# Designing a minibinder for a cyclic nucleotide-binding domain

The target is a cyclic nucleotide-binding domain-containing protein from an Acidobacteriota bacterium.

Target sequence: MQHTITSERLEDRCFRDILLNLVPGLPPAAASSLSCAPELRNYGIGDLIIREGEPSEGIFLLISGIAQTSISKNGLQTKQVSLHQISAPAVLGLAGTMLAQPSTVTISALKAAETAFISRAQFLQVLAQFPQAGLAFSQLIATELAHTYSHLSQLRGSPRMGSASAPAR

Starting binder: SDEEIAELLHIAIQFLAFLKASGMPEEAESFKKKVKKLLKEGNVEELFQLFEDFFKKFEKELQ

Backbone model:
């Protein structure tokens, strides 16, 4: 079923706006390209969104819900060690997709989750069309990395990471 | 602990993605080799030191 072109689809506007908020510096045209008719994937509690060791086939835009990252204990998929909870909105699978590396973690739905999936091919095509988009996603990785490392340093009782005053917003 | 190791792996992947996306493939390969070696040895403390050294090296780019 085609919609008229008089206005953007509500779902597409929602995804574009989420991307623009999550990825500072992302060009609006790149956000529109990433959010144009993405594959919707919904998950119930306990469902796997990303499985450890599987090829990184794309990124997920977590629109609603809470995701849980975990790893297998001693290679046993039935024994998982929980790591982080990720509340919507968020981007999942970014680093592995950029690296073309298998996922190092399992990501499952802790609460019922709505996602939009963007294939690696589409993601890379958008980055090729909009070089500023690549920079924006690299900056997002840097920001997330700094926050993750600061948290880990606090767990170890080492406050050395707190020199940056950049706002988390 | 298993949680600390998992956090370190997550950070390592983020470091690799950052380095590669920032046009530093030689640094990414060097970092990757060091991480692989330390993980194989089970040397968690050296892995923490590696990450701290990398953060100091790239501090201005992470600000």
């Amino acid at each position: 079923m085609q919609h008229t072109i008089t206005s953007e689809r509500l779902e597409d506007r929602c995804f574009r706006d989420i991307l623009l908020n999550l990825v500072p510096g992302l060009p609006p045209a790149a956000a529109s390209s990433l959010s144009c008719a993405p594959e919707l994937r919904n998950y119930g509690i306990g469902d796997l969104i990303i499985r450890e060791g599987e090829p990184s086939e794309g990124i997920f835009l977590l629109i609603s819900g809470i995701a849980q990252t975990s790893i297998s204990k001693n290679g046993l998929q039935t024994k998982q060690v929980s790591l982080h909870q990720i509340s919507a909105p968020a981007v999942l699978g970014l680093a592995g997709t950029m690296l073309a590396q298998p996922s190092t973690v399992t990501i499952s739905a802790l609460k019922a989750a709505e996602t939009a999936f963007i294939s690696r091919a589409q993601f890379l095509q958008v980055l090729a069309q909009f070089p500023q988009a690549g920079l924006a996603f690299s900056q997002l990785i840097a920001t997330e990395l700094a926050h993750t490392y600061s948290h880990l340093s606090q767990l170890r009782g080492s406050p050395r990471m707190g020199s940056a005053s950049a706002p988390a917003r | 602990s298993d949680e600390e190791i998992a956090e370190l792996l997550h950070i390592a992947i983020q470091f690799l993605a950052f380095l590669k996306a920032s046009g530093m493939p030689e640094e990414a390969e060097s970092f990757k080799k060091k991480v692989k070696k330390l993980l194989k040895e089970g040397n968690v403390e050296e892995l923490f030191q590696l990450f701290e050294d990398f953060f100091k090296k790239f501090e201005k780019e992470l600000q």

All structures and binding outcomes here are a model's best estimates, not measurements.

## 1. Binder positions 6, 13, 21 and 30

What is the expected binding outcome of A6→S, I13→F, A21→L and S30→E?

Prediction: Probably improved binding, so all four are kept.

On the binder's first helix, L21 reaches beyond alanine's contacts to target L94, G134, F137 and I141, while F13 adds target A95, G96 and Q101. Covering more nonpolar surface plausibly outweighs the loss of binder D2's salt bridge and E7's hydrogen bond, though no change is tested alone. S6 lets go of target L83, and E30 has no steady partner.

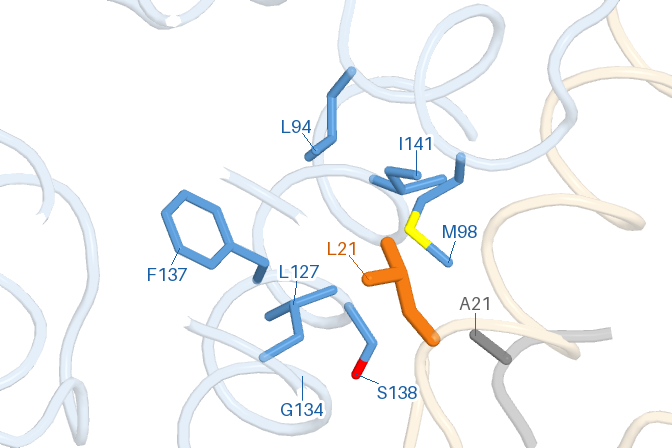
A21→L beside target M98, F137 and I141, with the old side chain gray, the new one orange and the target blue. Here and below, any dashes link polar atoms that lie close in one sampled model; the discussion ignores those that don't recur across predictions.

## 2. Binder positions 3, 6, 9 and 21

How do E3→W, S6→A, L9→Y and L21→Q change affinity for the target?

Prediction: They probably lower it.

W3 settles against target V81 and L155, and Y9 against target T104, but Q21 gives up target L94, F137 and I141. A polar amide in that greasy patch may cost more than the new aromatic rings earn.

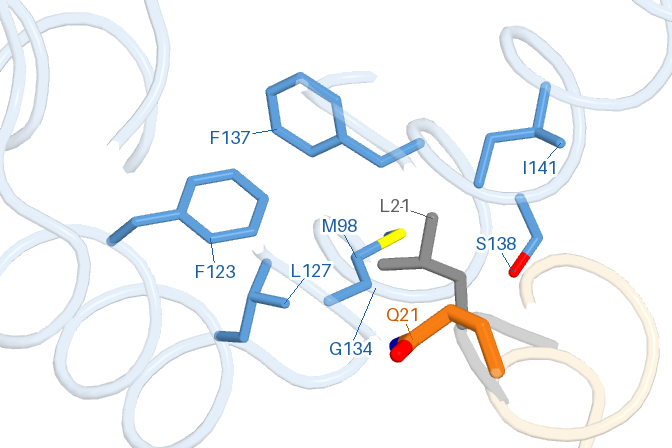
L21→Q near target M98, F137 and I141.

## 3. Binder positions 6, 7, 9 and 18

Where does the candidate with S6→A, E7→V, L9→K and F18→I land relative to the best design so far?

Prediction: Above it, and these changes carry forward.

V7 trades target L83 for L152, and I18 trades target S138 for I141, so each pairs a branched hydrocarbon with another. That match may explain the gain, as may binder H10's new contacts with target T104 and T148. A6 and K9 only graze the target.

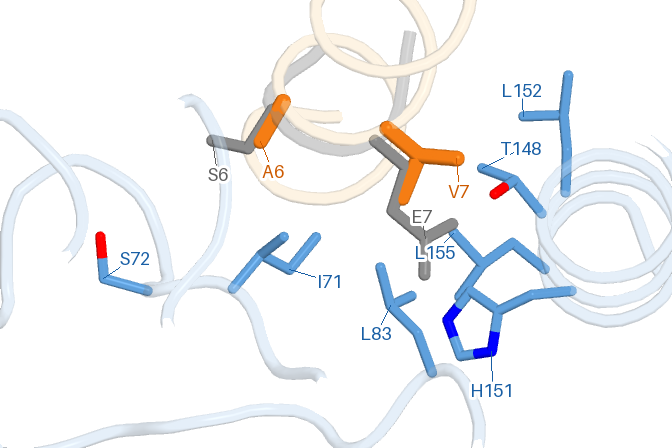
E7→V and S6→A with target I71, L83 and L152.

## 4. Binder positions 10, 21, 45 and 62

Would you say that H10→Q, L21→E, E45→P and L62→M make the binder hold the target less or more avidly?

Prediction: Far less avidly.

No reliable bound arrangement emerges, so only the old contacts can guide us. E21 would put a charge into the nonpolar patch around target F137, and P45 cannot keep the salt bridge to target R156. H10's hydrogen bond to target T104 is also at risk.

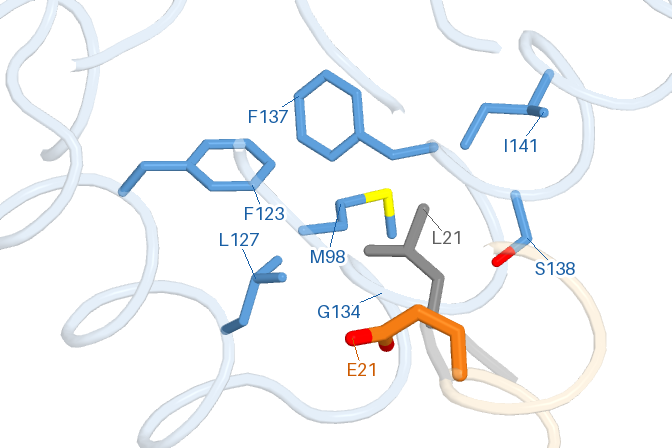
L21→E among target M98, F123, F137 and I141.

## 5. Binder positions 15 and 48

Does the pair F15→L and F48→I raise, lower or preserve binding?

Prediction: It raises binding, giving a new best design so far.

L15 still rests on target L145. On the third helix, I48 keeps target R156 but loses L152, and binder F58 and L62 also shed contacts. These losses do not explain the improvement; perhaps the smaller side chains let the helices fit together more comfortably.

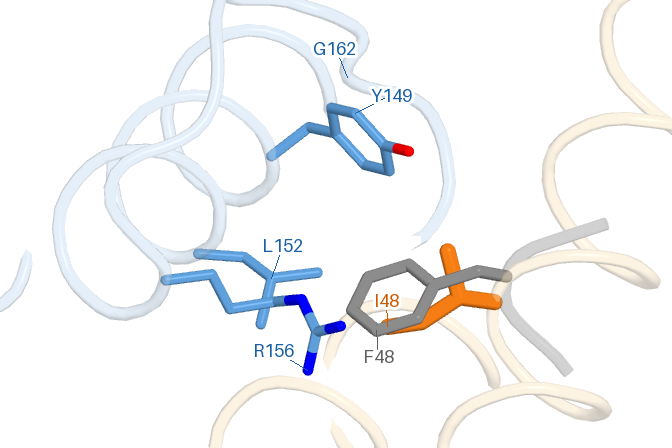
F48→I beside target Y149, L152 and R156.

## 6. Binder positions 7, 18, 21 and 52

What should we expect from V7→L, I18→S, L21→S and E52→T?

Prediction: Probably much diminished binding.

S21 hydrogen-bonds to the backbone of target G134 but leaves F123, F137 and I141, while S18 loses target A142. Serine seems too small and polar to cover this surface. L7's added contacts with target I71 and H151 do not rescue the candidate, and T52 keeps the hydrogen bond to target Y149.

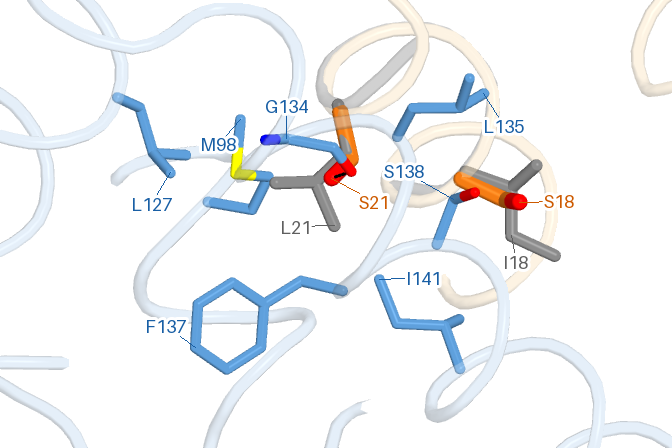
L21→S and I18→S facing target G134, F137 and I141.

## 7. Binder positions 14 and 52

How do Q14→R and E52→N affect affinity?

Prediction: They probably lower it.

R14 exchanges a hydrogen bond to target T148 for a salt bridge with target E144, and N52 still bonds to target Y149. Binder I11 also slips off target L145. A new charge pair need not pay for the fit it disturbs, although either change could be responsible.

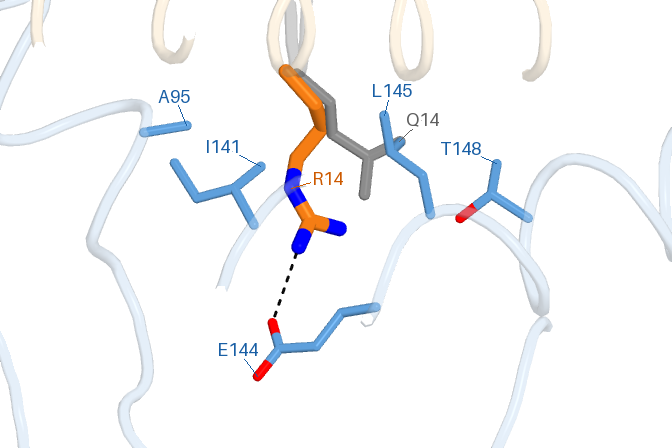
Q14→R near target E144, L145 and T148.

## 8. Binder positions 3, 17, 21 and 45

Where do E3→D, A17→L, L21→K and E45→Q place the candidate against the best design so far?

Prediction: Far below it.

The model finds no convincing complex. K21 would bring charge into leucine's nonpolar site, and L17 may crowd target A95 and L99. The shorter D3 might miss its hydrogen bond to target H151, while neutral Q45 cannot form a salt bridge with target R156.

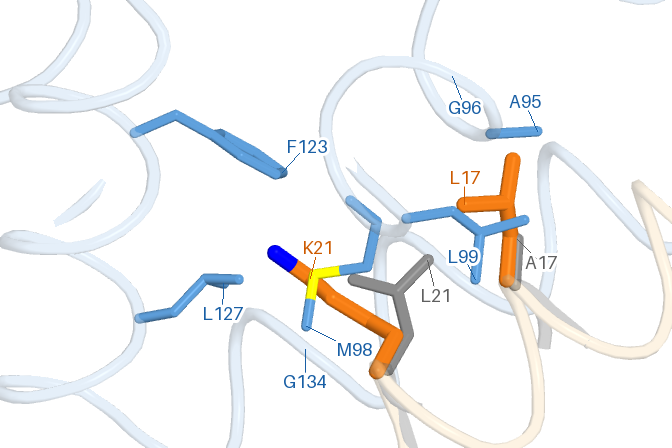
L21→K and A17→L, laid onto the earlier design's pose, with target A95, M98 and L99.

## 9. Binder positions 2, 11, 17 and 62

With D2→S, I11→Q, A17→F and L62→K, is the target bound less or more avidly?

Prediction: Much less avidly.

The binder's placement becomes uncertain. I11 normally nestles among target L145, T148, Y149 and L152, a poor setting for polar glutamine. F17 may also be too bulky where alanine already meets the target. Positions 2 and 62 have only peripheral contacts to lose.

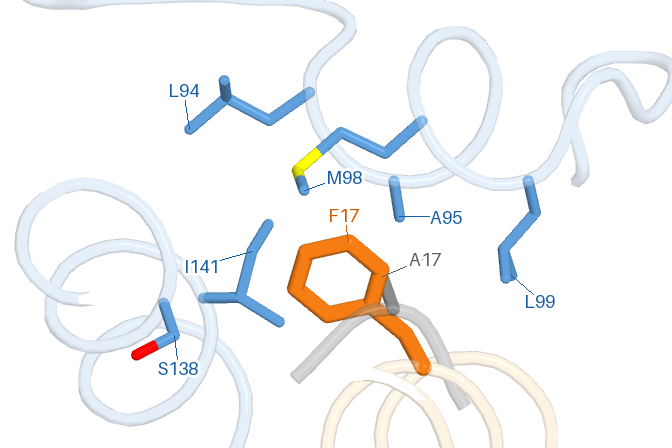
A17→F beside target A95, M98 and L99.

## 10. Binder positions 7, 11, 13 and 52

Do V7→I, I11→K, F13→P and E52→K raise, lower or preserve binding?

Prediction: They lower it sharply.

Without a trustworthy complex, we must reason from chemistry. P13 removes the ring lying across target L99 and P102, and lacks the backbone hydrogen a helix needs. K11 brings charge toward target L145 and L152, and K52 reverses the charge beside target Y149.

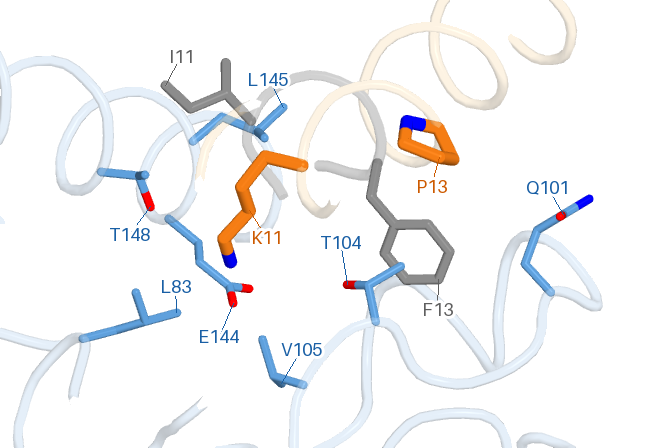
F13→P and I11→K with target Q101, T104, L145 and T148.

## 11. Binder positions 8, 17, 45 and 60

What binding outcome is expected from L8→M, A17→G, E45→D and K60→E?

Prediction: Probably unchanged binding, and none is kept.

M8 retains target L152, and D45 retains the salt bridge to target R156, so both conserve the chemistry. G17 only brushes target A95, L99 and I141, suggesting that alanine's methyl group is dispensable. Binder E4 swaps its salt bridge to R156 for contact with target L152 and L155; E60 has no lasting contact.

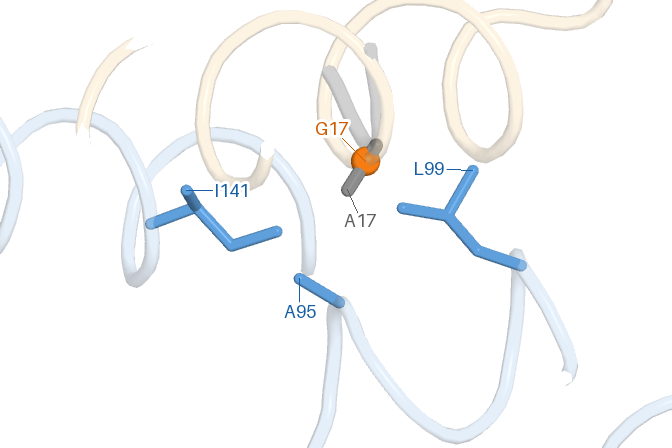
A17→G opposite target A95, L99 and I141.

## 12. Binder positions 17 and 21

What do A17→M and L21→N do to affinity?

Prediction: They probably lower it greatly.

No dependable binding arrangement is found. Methionine adds bulk against target A95 and L99, and asparagine puts a polar group where leucine meets target M98 and F137. Both echo earlier losing candidates, but their effects cannot be separated.

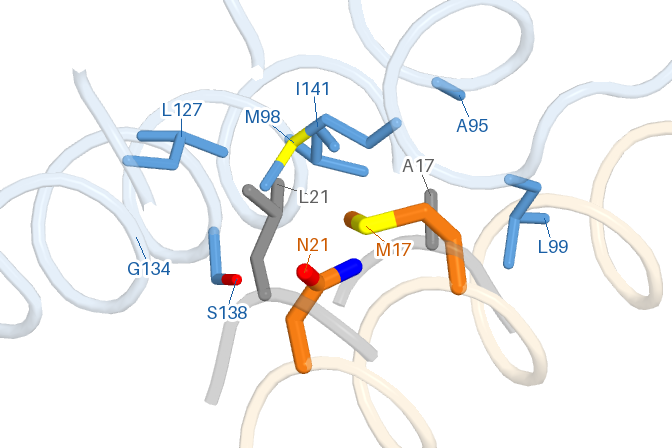
L21→N and A17→M near target A95, M98, L99 and I141.

## 13. Binder positions 7, 14, 16 and 32

Where does the candidate with V7→I, Q14→I, L16→F and K32→F stand against the best design so far?

Prediction: Far below it.

I7 adds target L83, H151 and L155, F16 stays on target L99, and F32 finds no partner. However, I14 cannot hydrogen-bond to target T148, binder E3 loses its bond to target H151, and binder L21 leaves target I141. Extra nonpolar contact apparently cannot replace these, though the cause remains uncertain.

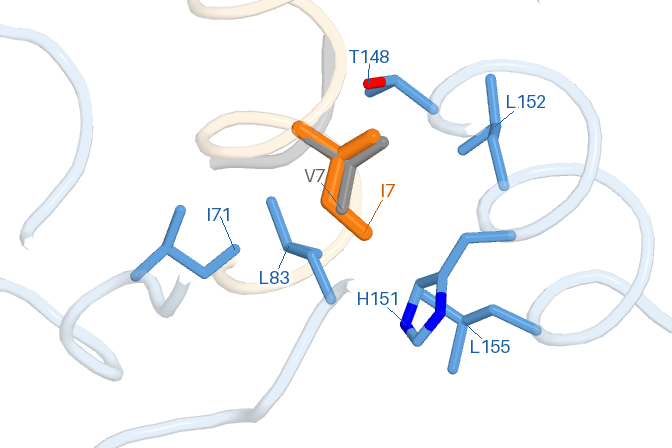
V7→I among target L83, H151, L152 and L155.

## 14. Binder positions 45 and 52

Can you tell whether E45→Y and E52→P give less or more avid binding?

Prediction: Less avid binding.

Y45 loses the salt bridge to target R156 and gains nothing steady. P52 touches target Y149 but no longer hydrogen-bonds to it, and may strain the third helix. That helix thus gives up its polar anchors, a plausible reason for the decline.

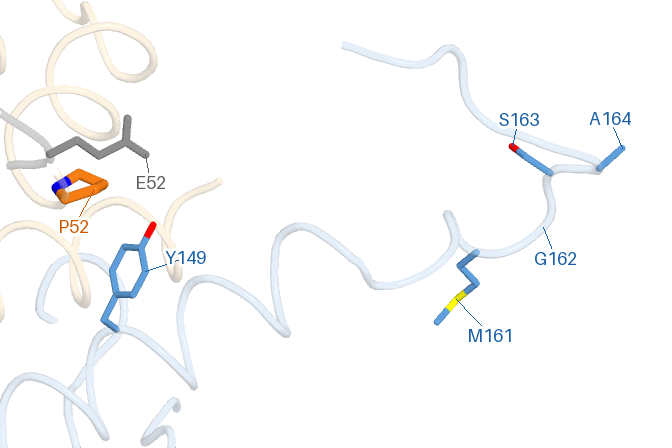
E52→P beside target Y149 and M161.

## 15. Binder positions 32 and 48

Is binding raised, lowered or preserved by K32→T and I48→W?

Prediction: It is lowered.

W48 lies against target Y149 and L152 instead of R156, and T32 loses a faint contact with target Q101. The contacts offer no clear explanation. Together with candidate 5, the result hints that position 48 prefers a compact side chain to a ring.

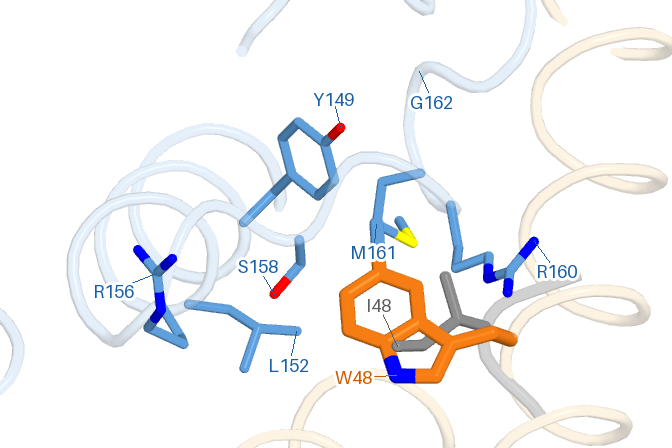
I48→W with target Y149, L152 and R156.

## 16. Binder positions 8, 17, 58 and 62

What outcome do you expect from L8→M, A17→G, F58→Y and L62→V?

Prediction: Probably improved binding, and all four are kept.

M8 and G17 behave as in candidate 11, which was level, so attention turns to positions 58 and 62. F58 has no steady contact, whereas Y58 rests on target S138 and A142 and hydrogen-bonds to S138 and the backbone of Q139. Binder S22 also bonds to S138. Since V62 merely skims target L135, tyrosine's hydroxyl is the likeliest contributor, though it is not tested alone.

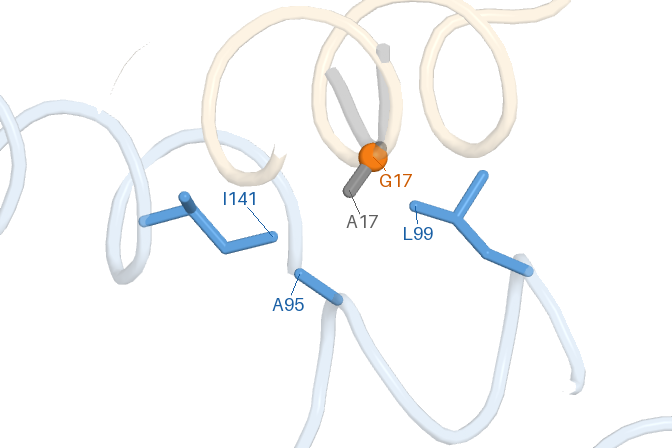
A17→G next to target A95, L99 and I141.

## 17. Binder positions 4, 22, 32 and 45

How do E4→Y, S22→K, K32→T and E45→K change affinity?

Prediction: They probably lower it.

Y4 meets the same target residues as glutamate, and T32 has no steady partner. K22 forfeits the hydrogen bond to target S138, while K45 replaces an acid that pairs with target R156 with a like charge. Binder I18, L21 and I48 lose contacts too, suggesting a looser overall fit.

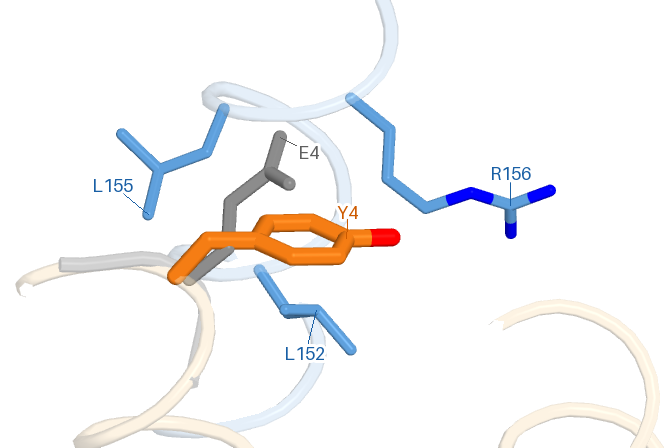
E4→Y beside target L152, L155 and R156.

## What the target wants

Candidate 16 is the best overall, predicted to bind far better than the starting design.

Final binder: SDEEIAVMKHIAFQLLGILKLSGMPEEAEEFKKKVKKLLKEGNVEELIQLFEDFFKKYEKEVQ

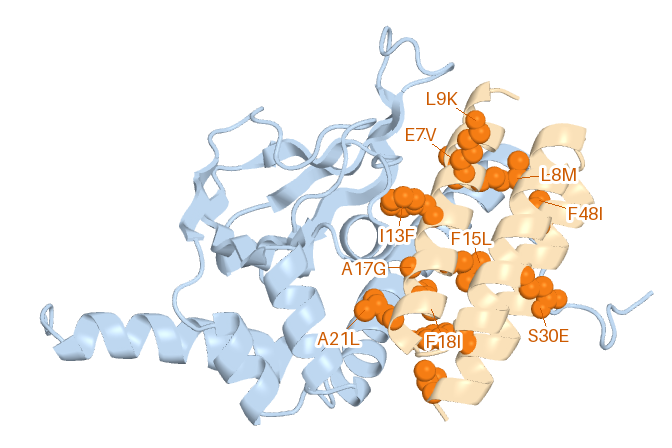
The final complex, with the target pale blue, the binder pale orange and side chains that differ from the start as orange spheres.

The predictions favor a nonpolar face on the binder's first helix. L21 fills the patch around target M98, F137 and I141, and F13 spreads across target L99 and the adjoining loop. V7, M8, I11, L15 and I18 follow the target helix from I141 to L152. Position 17 does best with glycine or alanine, and position 48 with compact isoleucine.

They also favor well-placed polar partners: binder E3 for target H151, H10 for target T104, Q14 for target T148, and S22 for target S138. On the third helix, these are an acid at 45 for target R156, a hydrogen-bonding side chain at 52 for target Y149, and Y58 for target S138 and Q139.

The computed results argue against polar or charged residues at binder positions 11 and 21, bulk at 17, proline in the contacting helices, and giving up the acid at 45. Because the changes come in groups, each preference is an inference, best supported where the pattern recurs, as at position 21.